Side-chain changes in a minibinder against a Ferrovibrio HPt domain-containing protein

Target sequence: MRNKAQIIPNRGELKRKAVNYKTGMSIKLDEETLKKMEQLVENSSAEFLNETVESLKGLREALGRAATDPSARREVLDHIREEAFQIKGMGGVFGYPLLTEFAKSLHDFLKELEDLDELQQEIVSIHVDTLYVVVSHKIKGSGGPLEAQLRASLKAAVDKAKPGKPTP

Starting binder, 64 residues: QYDRDDFQELMEEFDRFLERLEEEEEEEEDEEDEGESPAARRRRMREKLLQFLAMRFQRVVDRQ

In silico complex, binder last:
């Protein structure tokens, strides 16, 4: 049974989003229209992946600048954190679980940092490279043994580099 | 602390790895007569990529 559109006062953007969701489209939007919207999302995944590849190249270049200019590190860190948050969300939309997972790891790692030491810079760089590989090679699988190995190595490296951990 | 050359070298390592994989892929495509299926080639390439990334994280773990 289709739900009627829920009216959300004073928020045209939210009202349009509610109308575009399955639950809000009771009058003129049918299952065929919803299938077309789903197809548009699927057709948009290639555009998302291409744009994300270019964004990740940009983040890598920004990391290179931040490594040699401490005054730029905060801005670069904020930029990467924001991009990681966006990539995490879009990974779920387009069905790339590794993208979501590694972007979440990067976002969580950066969330509490105000600067990056050398170990943390390396961890961030490898995260960006990992995201790049997942996007550029369209890796949708997530349950294989190499994925498990990558998760384990990533977790160990992140744990080593967290703020307040003693260096070995 | 990392200096400029050390961090740049780290980033270039990834670029060289990707370039090497692309060269291997092009060579295998040119040998058409006994190549793997395209799906098997993609799987093998993905495995190499994931192994390399796991090694990079592990190298951080092992650093003194």
């Amino acid at each position: 049974m289709r739900n009627k559109a829920q009216i959300i006062p004073n928020r045209g953007e939210l009202k349009r989003k509610a109308v575009n969701y399955k639950t809000g489209m009771s009058i003129k939007l049918d299952e065929e229209t919803l299938k077309k919207m789903e197809q548009l999302v699927e057709n948009s995944s290639a555009e998302f992946l291409n744009e994300t590849v270019e964004s990740l190249k940009g983040l890598r270049e920004a990391l290179g600048r931040a490594a040699t200019d401490p005054s730029a590190r905060r801005e670069v860190l904020d930029h990467i954190r924001e991009e990681a948050f966006q990539i995490k969300g879009m990974g779920g939309v387009f069905g790339y679980p590794l993208l979501t997972e590694f972007a979440k790891s990067l976002h969580d790692f950066l969330k509490e940092l105000e600067d990056l030491d050398e170990l943390q810079q390396e961890i961030v760089s490898i995260h960006v490279d990992t995201l790049y590989v997942v996007v550029s090679h369209k890796i949708k699988g997530s349950g294989g043994p190499l994925e498990a190995q990558l998760r384990a190595s990533l977790k160990a490296a992140v744990d080593k580099a967290k703020p307040g951990k003693p260096t070995p | 602390q990392y200096d400029r050359d050390d961090f740049q070298e780290l980033m270039e390592e990834f670029d060289r790895f990707l370039e090497r994989l692309e060269e291997e892929e092009e060579e295998e495509e040119d040998e058409e007569d006994e190549g793997e299926s395209p799906a098997a080639r993609r799987r093998r390439m993905r495995e190499k990529l994931l192994q390399f990334l796991a090694m990079r994280f592990q190298r951080v773990v092992d650093r003194q």

The site was a mostly helical face of the target. The binder's N-terminal loop and first helix lay along target R60 to T68 and E118 to V133. Its second helix ran from target H137 and I139, past L146, L150 and I126, to A157 and K160. All structures and binding effects here were computed, so however plausible they look, none was measured.

Each mutant was built on, and compared with, the best design so far, called the reference. Changed residues always belong to the binder, and the residues they touch belong to the target.

The first mutant was D5K+F7L+Q64H. F7 lay against target L63, A67, Q121 and S125, while D5 and Q64 had no lasting partners. Predicted binding was essentially unchanged, and the starting design stayed the reference. L7 kept L63 and A67, H64 reached K160, and K5 found no steady contact. The ring at position 7 seemed dispensable, unless gains elsewhere hid its loss.

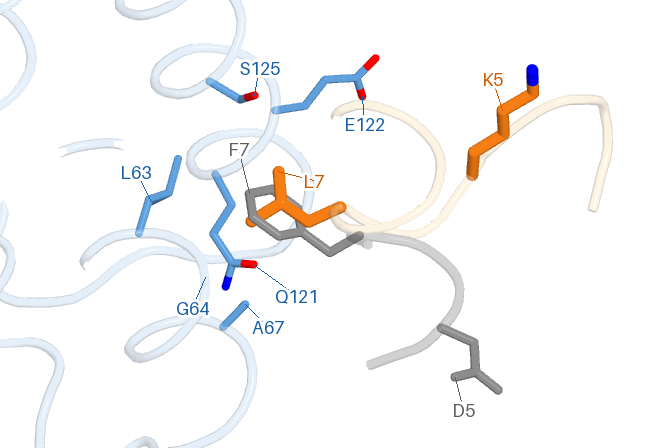
F7L and D5K near target L63, A67, Q121 and S125, with old side chains gray, new ones orange and target residues blue. In every panel, a dashed line is a polar contact in that particular model; the text goes by what most predictions agree on, which may be fewer bonds.

In F7L+E47Q, the same leucine came with a change at E47, which rested on target L146. The pair was predicted to weaken binding. Q47 still met L146, but L7 now touched only L63. Thinner packing may have mattered, though neither change was tested alone.

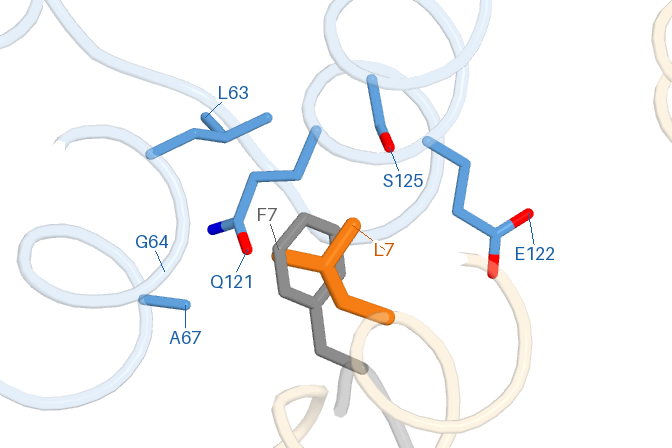
F7L beside target L63, A67, Q121 and S125.

Next came E47K+L53Y+V61I. E47 touched target L146, L53 sat against D129, T130 and V133, and V61 lay on A156 and A157. Binding was predicted to weaken greatly, and no reliable bound arrangement emerged. Tyrosine may have been too bulky and rigid for position 53, but without trustworthy contacts that was a guess.

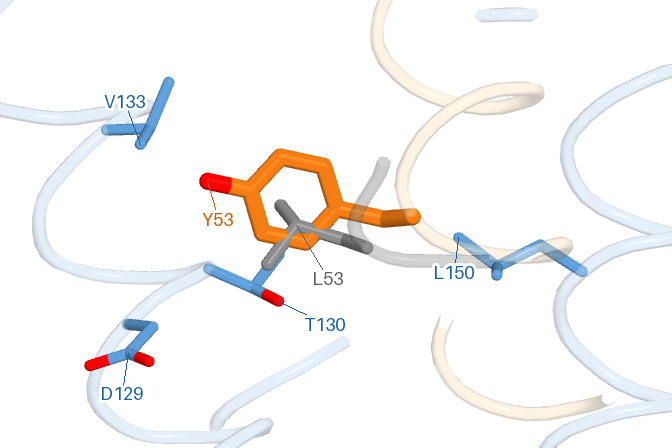
L53Y with target D129, T130, V133 and L150.

L18F+L49R+F57M changed L18, next to target Y132; L49, on V133 and H137; and F57, nestled among I126, H127, L150, S153, L154 and A157. A large weakening was predicted. F18 added R60 and D129, and R49 hydrogen-bonded to H137, but M57 lost H127 and A157. Methionine probably filled that largely hydrophobic pocket less well than a ring, and the added contacts did not rescue the mutant.

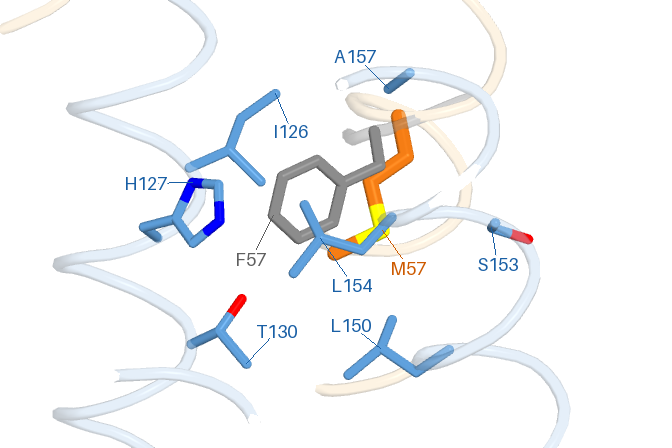
F57M among target I126, H127, L150, L154 and A157.

Y2F+V60A removed the hydroxyl from Y2, which lay along target E118 and E122 and hydrogen-bonded to both (to E118 through the backbone). It also shortened V60, which touched L119, E122, I123 and A157. This was predicted to weaken binding severely, leaving the binder's placement uncertain. A lost hydrogen bond or an underfilled hydrophobic patch could each have contributed.

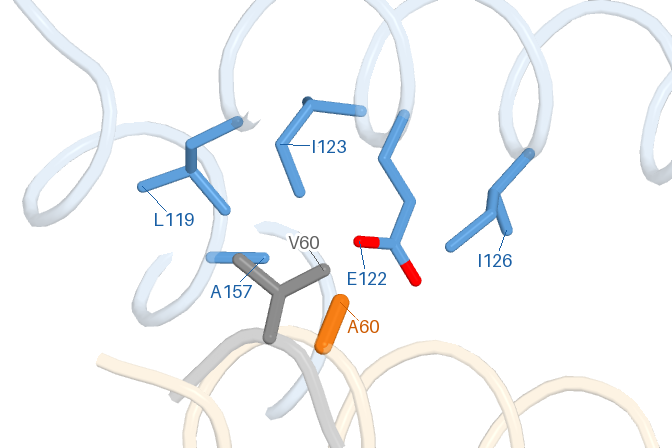
V60A facing target L119, E122, I123 and A157.

A54V+F57Q+D62Y put a polar residue in the F57 pocket, enlarged A54 against target Q149 and L150, and replaced D62, which only grazed K160. The prediction was weaker binding. V54 and Y62 kept their predecessors' partners. Q57 hydrogen-bonded to T130, S153 and the L154 backbone but gave up H127, L150 and A157, suggesting that polar bonds were a poor trade for the ring's packing.

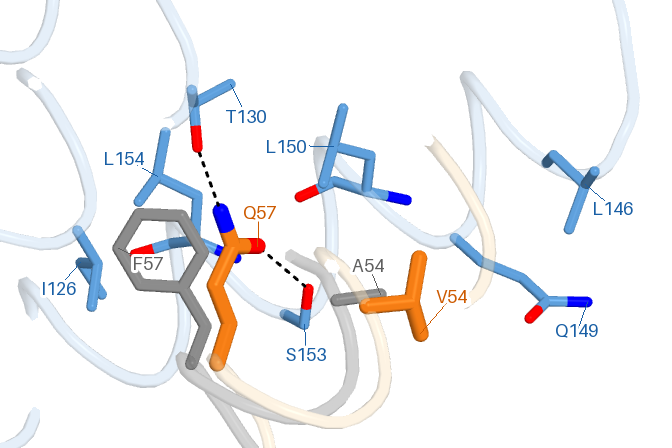
F57Q and A54V near target I126, T130, Q149, L150 and S153.

In L10V+K48F, L10 had leaned on target E122, and K48 had no steady partner. Predicted binding weakened sharply, with no dependable model of the complex. The original contacts did not explain so large an effect.

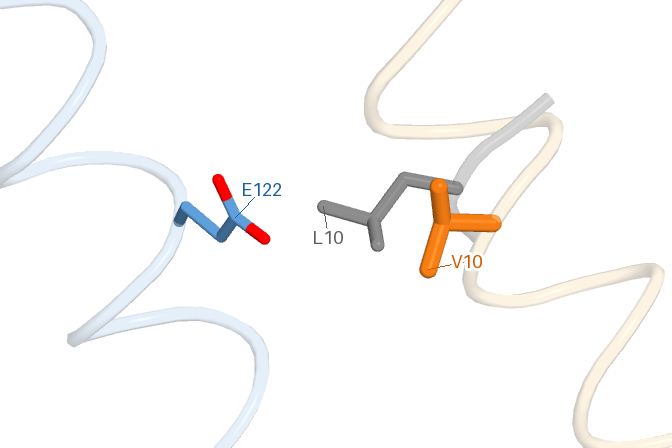
L10V, overlaid on the reference's pose, next to target E122.

L53Y+V60I enlarged both L53, over target D129, T130 and V133, and V60, beside L119 and I123. It was predicted to weaken binding drastically, and the binder found no convincing position. Both mutants with Y53 had now behaved this way, consistent with limited room there, although I60 could also have crowded its patch.

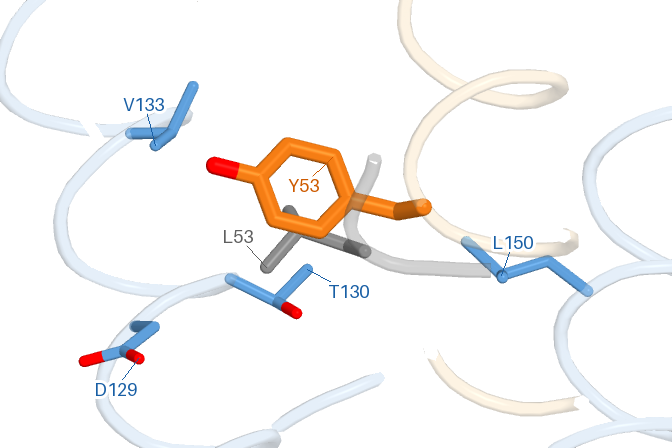
L53Y against target D129, T130 and V133.

Y2F+M11L paired the change at Y2, by target E118 and E122, with one at M11, which lay against R60 and made a backbone hydrogen bond to it. These changes were predicted to weaken binding. L11 kept both interactions, whereas F2 retained only packing against E118. Leaving a nonpolar ring beside acidic residues, without its hydrogen bonds, was a plausible cost.

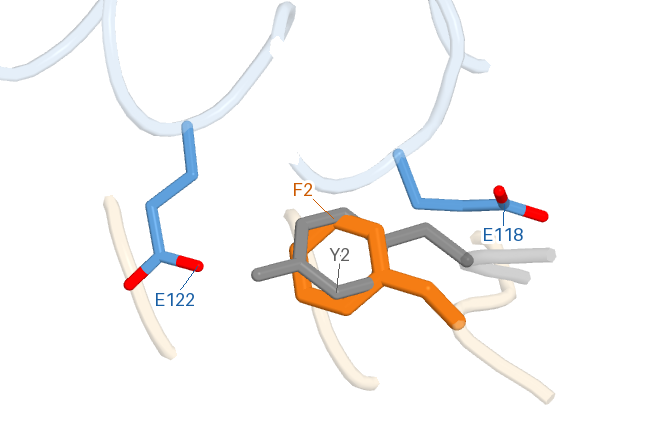
Y2F next to target E118 and E122.

R4V+F14Y+L49R altered R4, on target T68; F14, against D129, Y132 and V133; and L49, on V133 and H137. Much weaker binding was predicted, and the complex could not be modelled with confidence. R49 had now appeared in two badly weakened mutants, so a charge beside V133 was suspect, though never isolated.

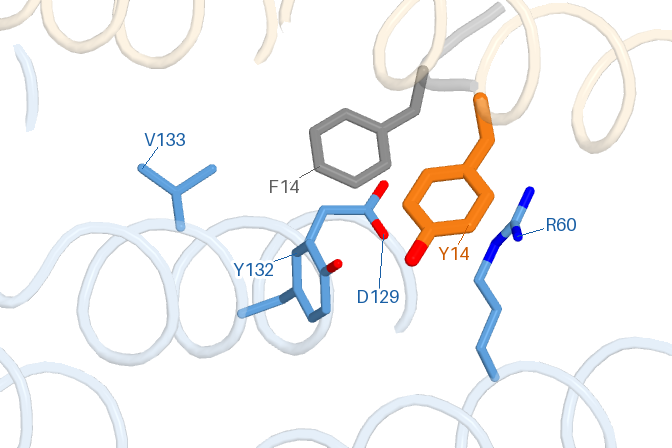
F14Y, overlaid on the reference's pose, with target R60, D129, Y132 and V133.

Y2F+F7L+L53M revisited Y2, at target E118 and E122; F7, at L63, A67, Q121 and S125; and L53, at D129, T130 and V133. The combination was predicted to strengthen binding and became the reference, with all three changes carried forward. F2 moved to A67, R73 and Q121, L7 touched only L63, and M53 kept D129 and T130. Binder F57 also reached target F102. Shrinking residue 7 may have freed a better seat for F2, which would explain why each had fared differently without the other. Flexible M53 could also have helped.

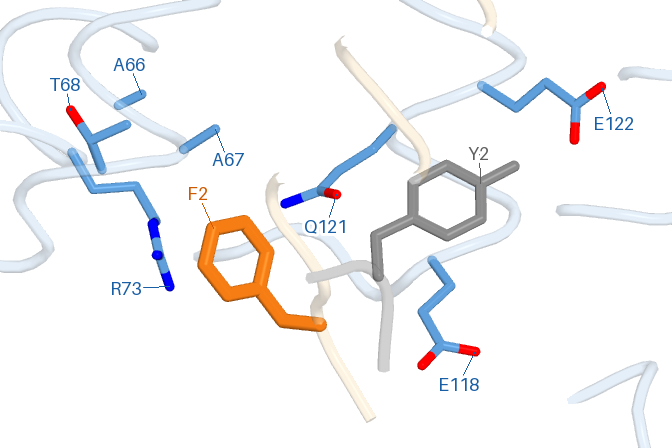
Y2F with target A67, R73, E118, Q121 and E122.

On this background came R46E+L50I+Q58L. R46 touched target H137 and I139 and hydrogen-bonded to the H137 backbone, L50 met I139, L146 and E147, and Q58 hydrogen-bonded to S153. The set was predicted to weaken binding substantially. E46 and L58 lost those hydrogen bonds, and I50 traded I139 for L150. Neither glutamate nor leucine normally offers a side-chain donor, which probably accounted for part of the loss.

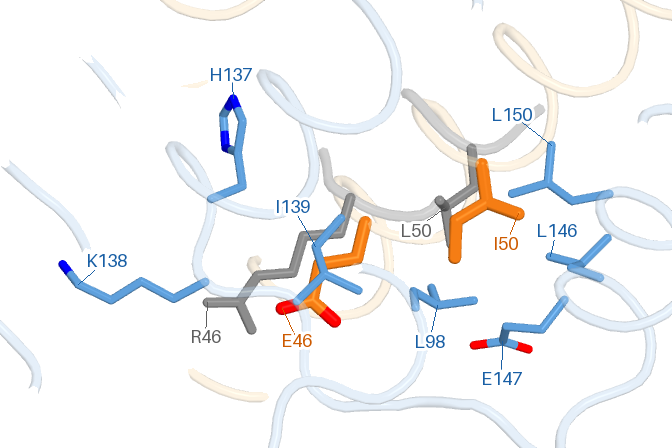
L50I and R46E near target H137, I139, L146, E147 and L150.

L18D+F57L replaced L18, by now only brushing target Y132, and F57, in its pocket between I126 and L154. Binding was predicted to become far weaker. L57 lost H127 and L150, and D18 just grazed H137. The binder shifted, and its F2 left target A67, R73 and Q121. Even a hydrophobic substitute seemed unable to stand in for the ring, though D18 may have shared the blame.

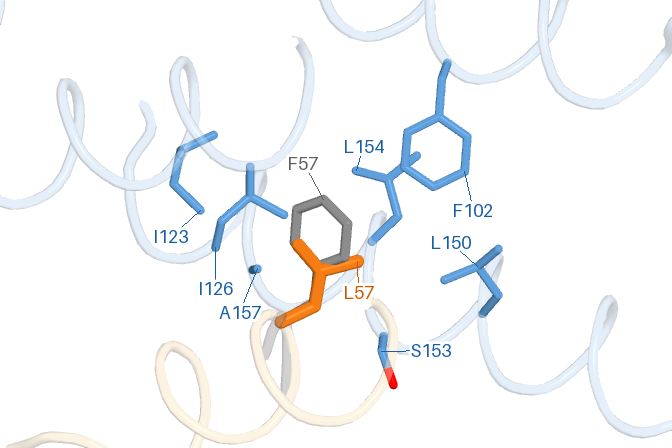
F57L among target F102, I126, L150, L154 and A157.

M11L+A54F changed M11, on target R60, and A54, close against Q149 and L150. The models predicted a steep weakening of binding and settled on no credible complex. Earlier mutants with L11 or V54 had still docked, so a phenyl ring overcrowding position 54 was the likelier cause.

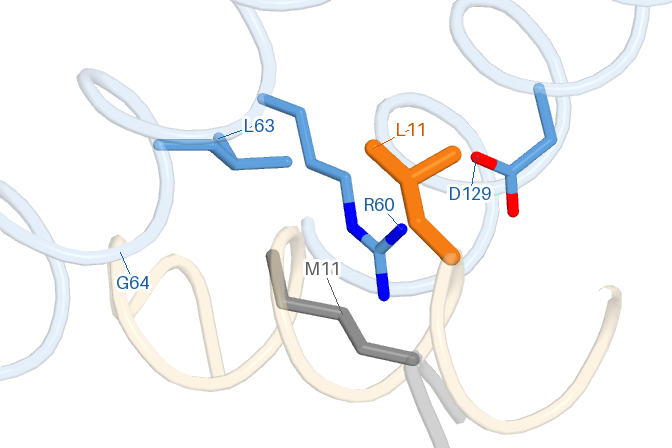
M11L, overlaid on the reference's pose, near target R60, L63 and G64.

F2W+L10V enlarged F2, at target A67, R73 and Q121, and trimmed L10, on E122. This mutant was predicted to strengthen binding, and both changes passed into the new reference. W2 kept the earlier partners, added L63, A66, L77 and L116, and hydrogen-bonded to D115. V10 simply stayed on E122. The indole, offering a broad hydrophobic face and an NH donor, was the probable source of the gain. V10 was evidently acceptable here, casting some suspicion on K48F in the earlier pair.

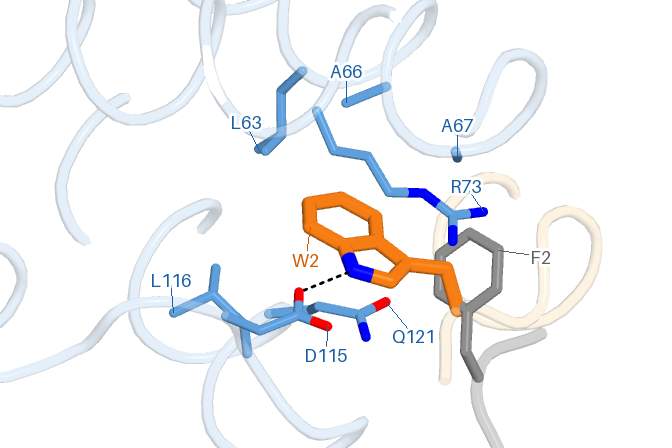
F2W among target L63, A66, A67, R73, D115, L116 and Q121.

E47Q+V60A followed, with E47 on target L146 and V60 on L119, E122, I123 and A157. It was predicted to weaken binding a great deal. Q47 kept L146, but A60 scarcely reached L119, E122 and I123, and nearby binder Q58 and R63 lost hydrogen bonds to the target. Alanine was probably too small to secure this end of the helix.

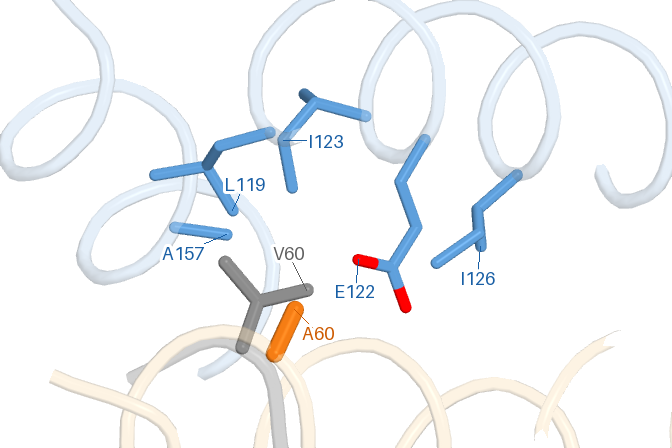
V60A opposite target L119, E122, I123 and A157.

R4L+E47Q+V61I involved R4 on target T68, E47 on L146, and V61 on A156 and A157. Predicted binding hardly moved, so the reference stood. L4 added A67, Q47 kept L146 and I61 added S153, while binder Q58 lost its hydrogen bond to target S153. These positions looked tolerant, which pointed further to V60A in the preceding mutant.

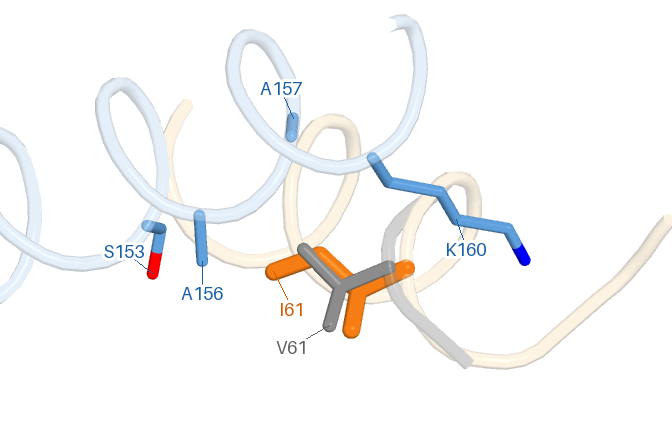
V61I beside target S153, A156, A157 and K160.

R4Y+L7F+D30E introduced rings at R4, on target T68, and L7, on L63 and Q121; D30 had no regular partner. Weaker binding was predicted. Y4 added A67, F7 exchanged Q121 for G64, and E30 stayed clear. Binder Q1 and M11 lost contacts with target Q121 and L63, respectively. Extra bulk may have crowded the region around binder W2.

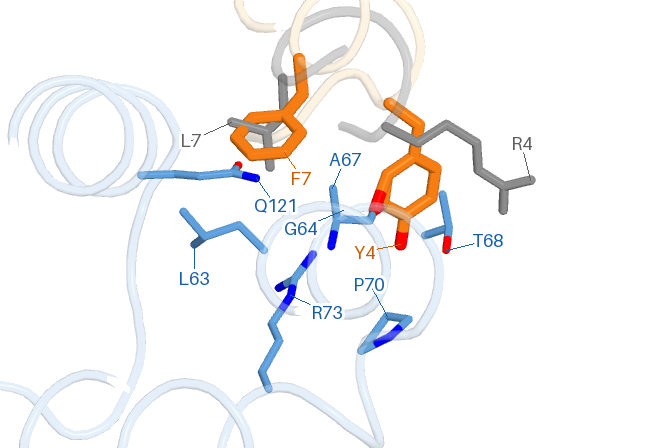
L7F and R4Y near target L63, G64, A67, T68 and Q121.

Q1E+R4A+F14M changed Q1, which made a backbone hydrogen bond to target Q121; R4, on T68; and F14, on D129, Y132 and V133. No clear change in binding was predicted, and the reference was kept. E1 preserved the backbone bond, A4 touched A67 instead of T68, and M14 retained only D129. The contacts did not explain why losing Y132 and V133 cost so little.

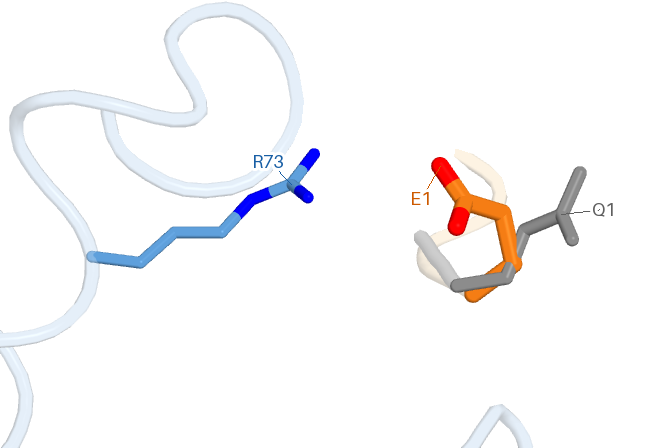
Q1E near target R73.

The best design overall was the F2W+L10V mutant, or Y2W+F7L+L10V+L53M relative to the start. It was predicted to bind far more strongly than the starting binder, with a confidently modelled interface.

Final sequence: QWDRDDLQEVMEEFDRFLERLEEEEEEEEDEEDEGESPAARRRRMREKLLQFMAMRFQRVVDRQ

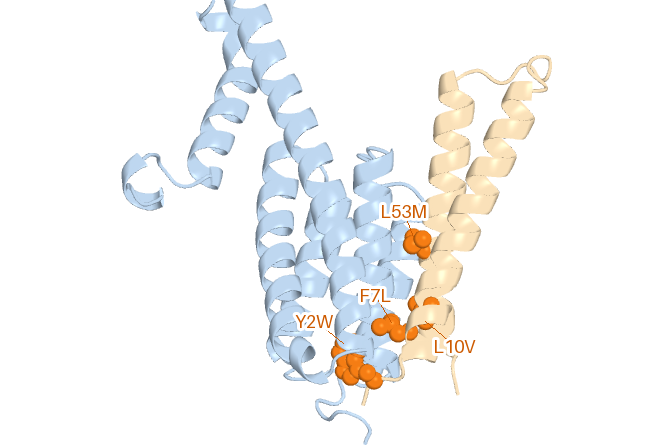
The final complex, with the target pale blue, the binder pale orange and side chains that differ from the start as orange spheres.

Overall, the predictions favored two aromatic anchors on the binder. One was tryptophan at position 2, lying among target L63, A66, L77 and L116 and hydrogen-bonding to D115, with leucine rather than phenylalanine nearby at 7. The other was phenylalanine at 57, in the pocket lined by target F102, I126, L150 and L154. Around them, the favored binder residues were valine at 60, flexible methionine at 53, a small residue at 54, hydrophobic ones at 49 and 50, and hydrogen-bond donors at 46 and 58. Salt bridges from binder D15, R56 and R63 to target R60, D129 and E122 were present in the final model but never tested directly.

Binder positions 1, 4, 14, 47 and 61 accepted some changes with little predicted effect. The predictions argued against replacing F57, against alanine or isoleucine at 60, against rings at 53 or 54, and against arginine at 49. Every mutant combined several changes, so these preferences remained inferences.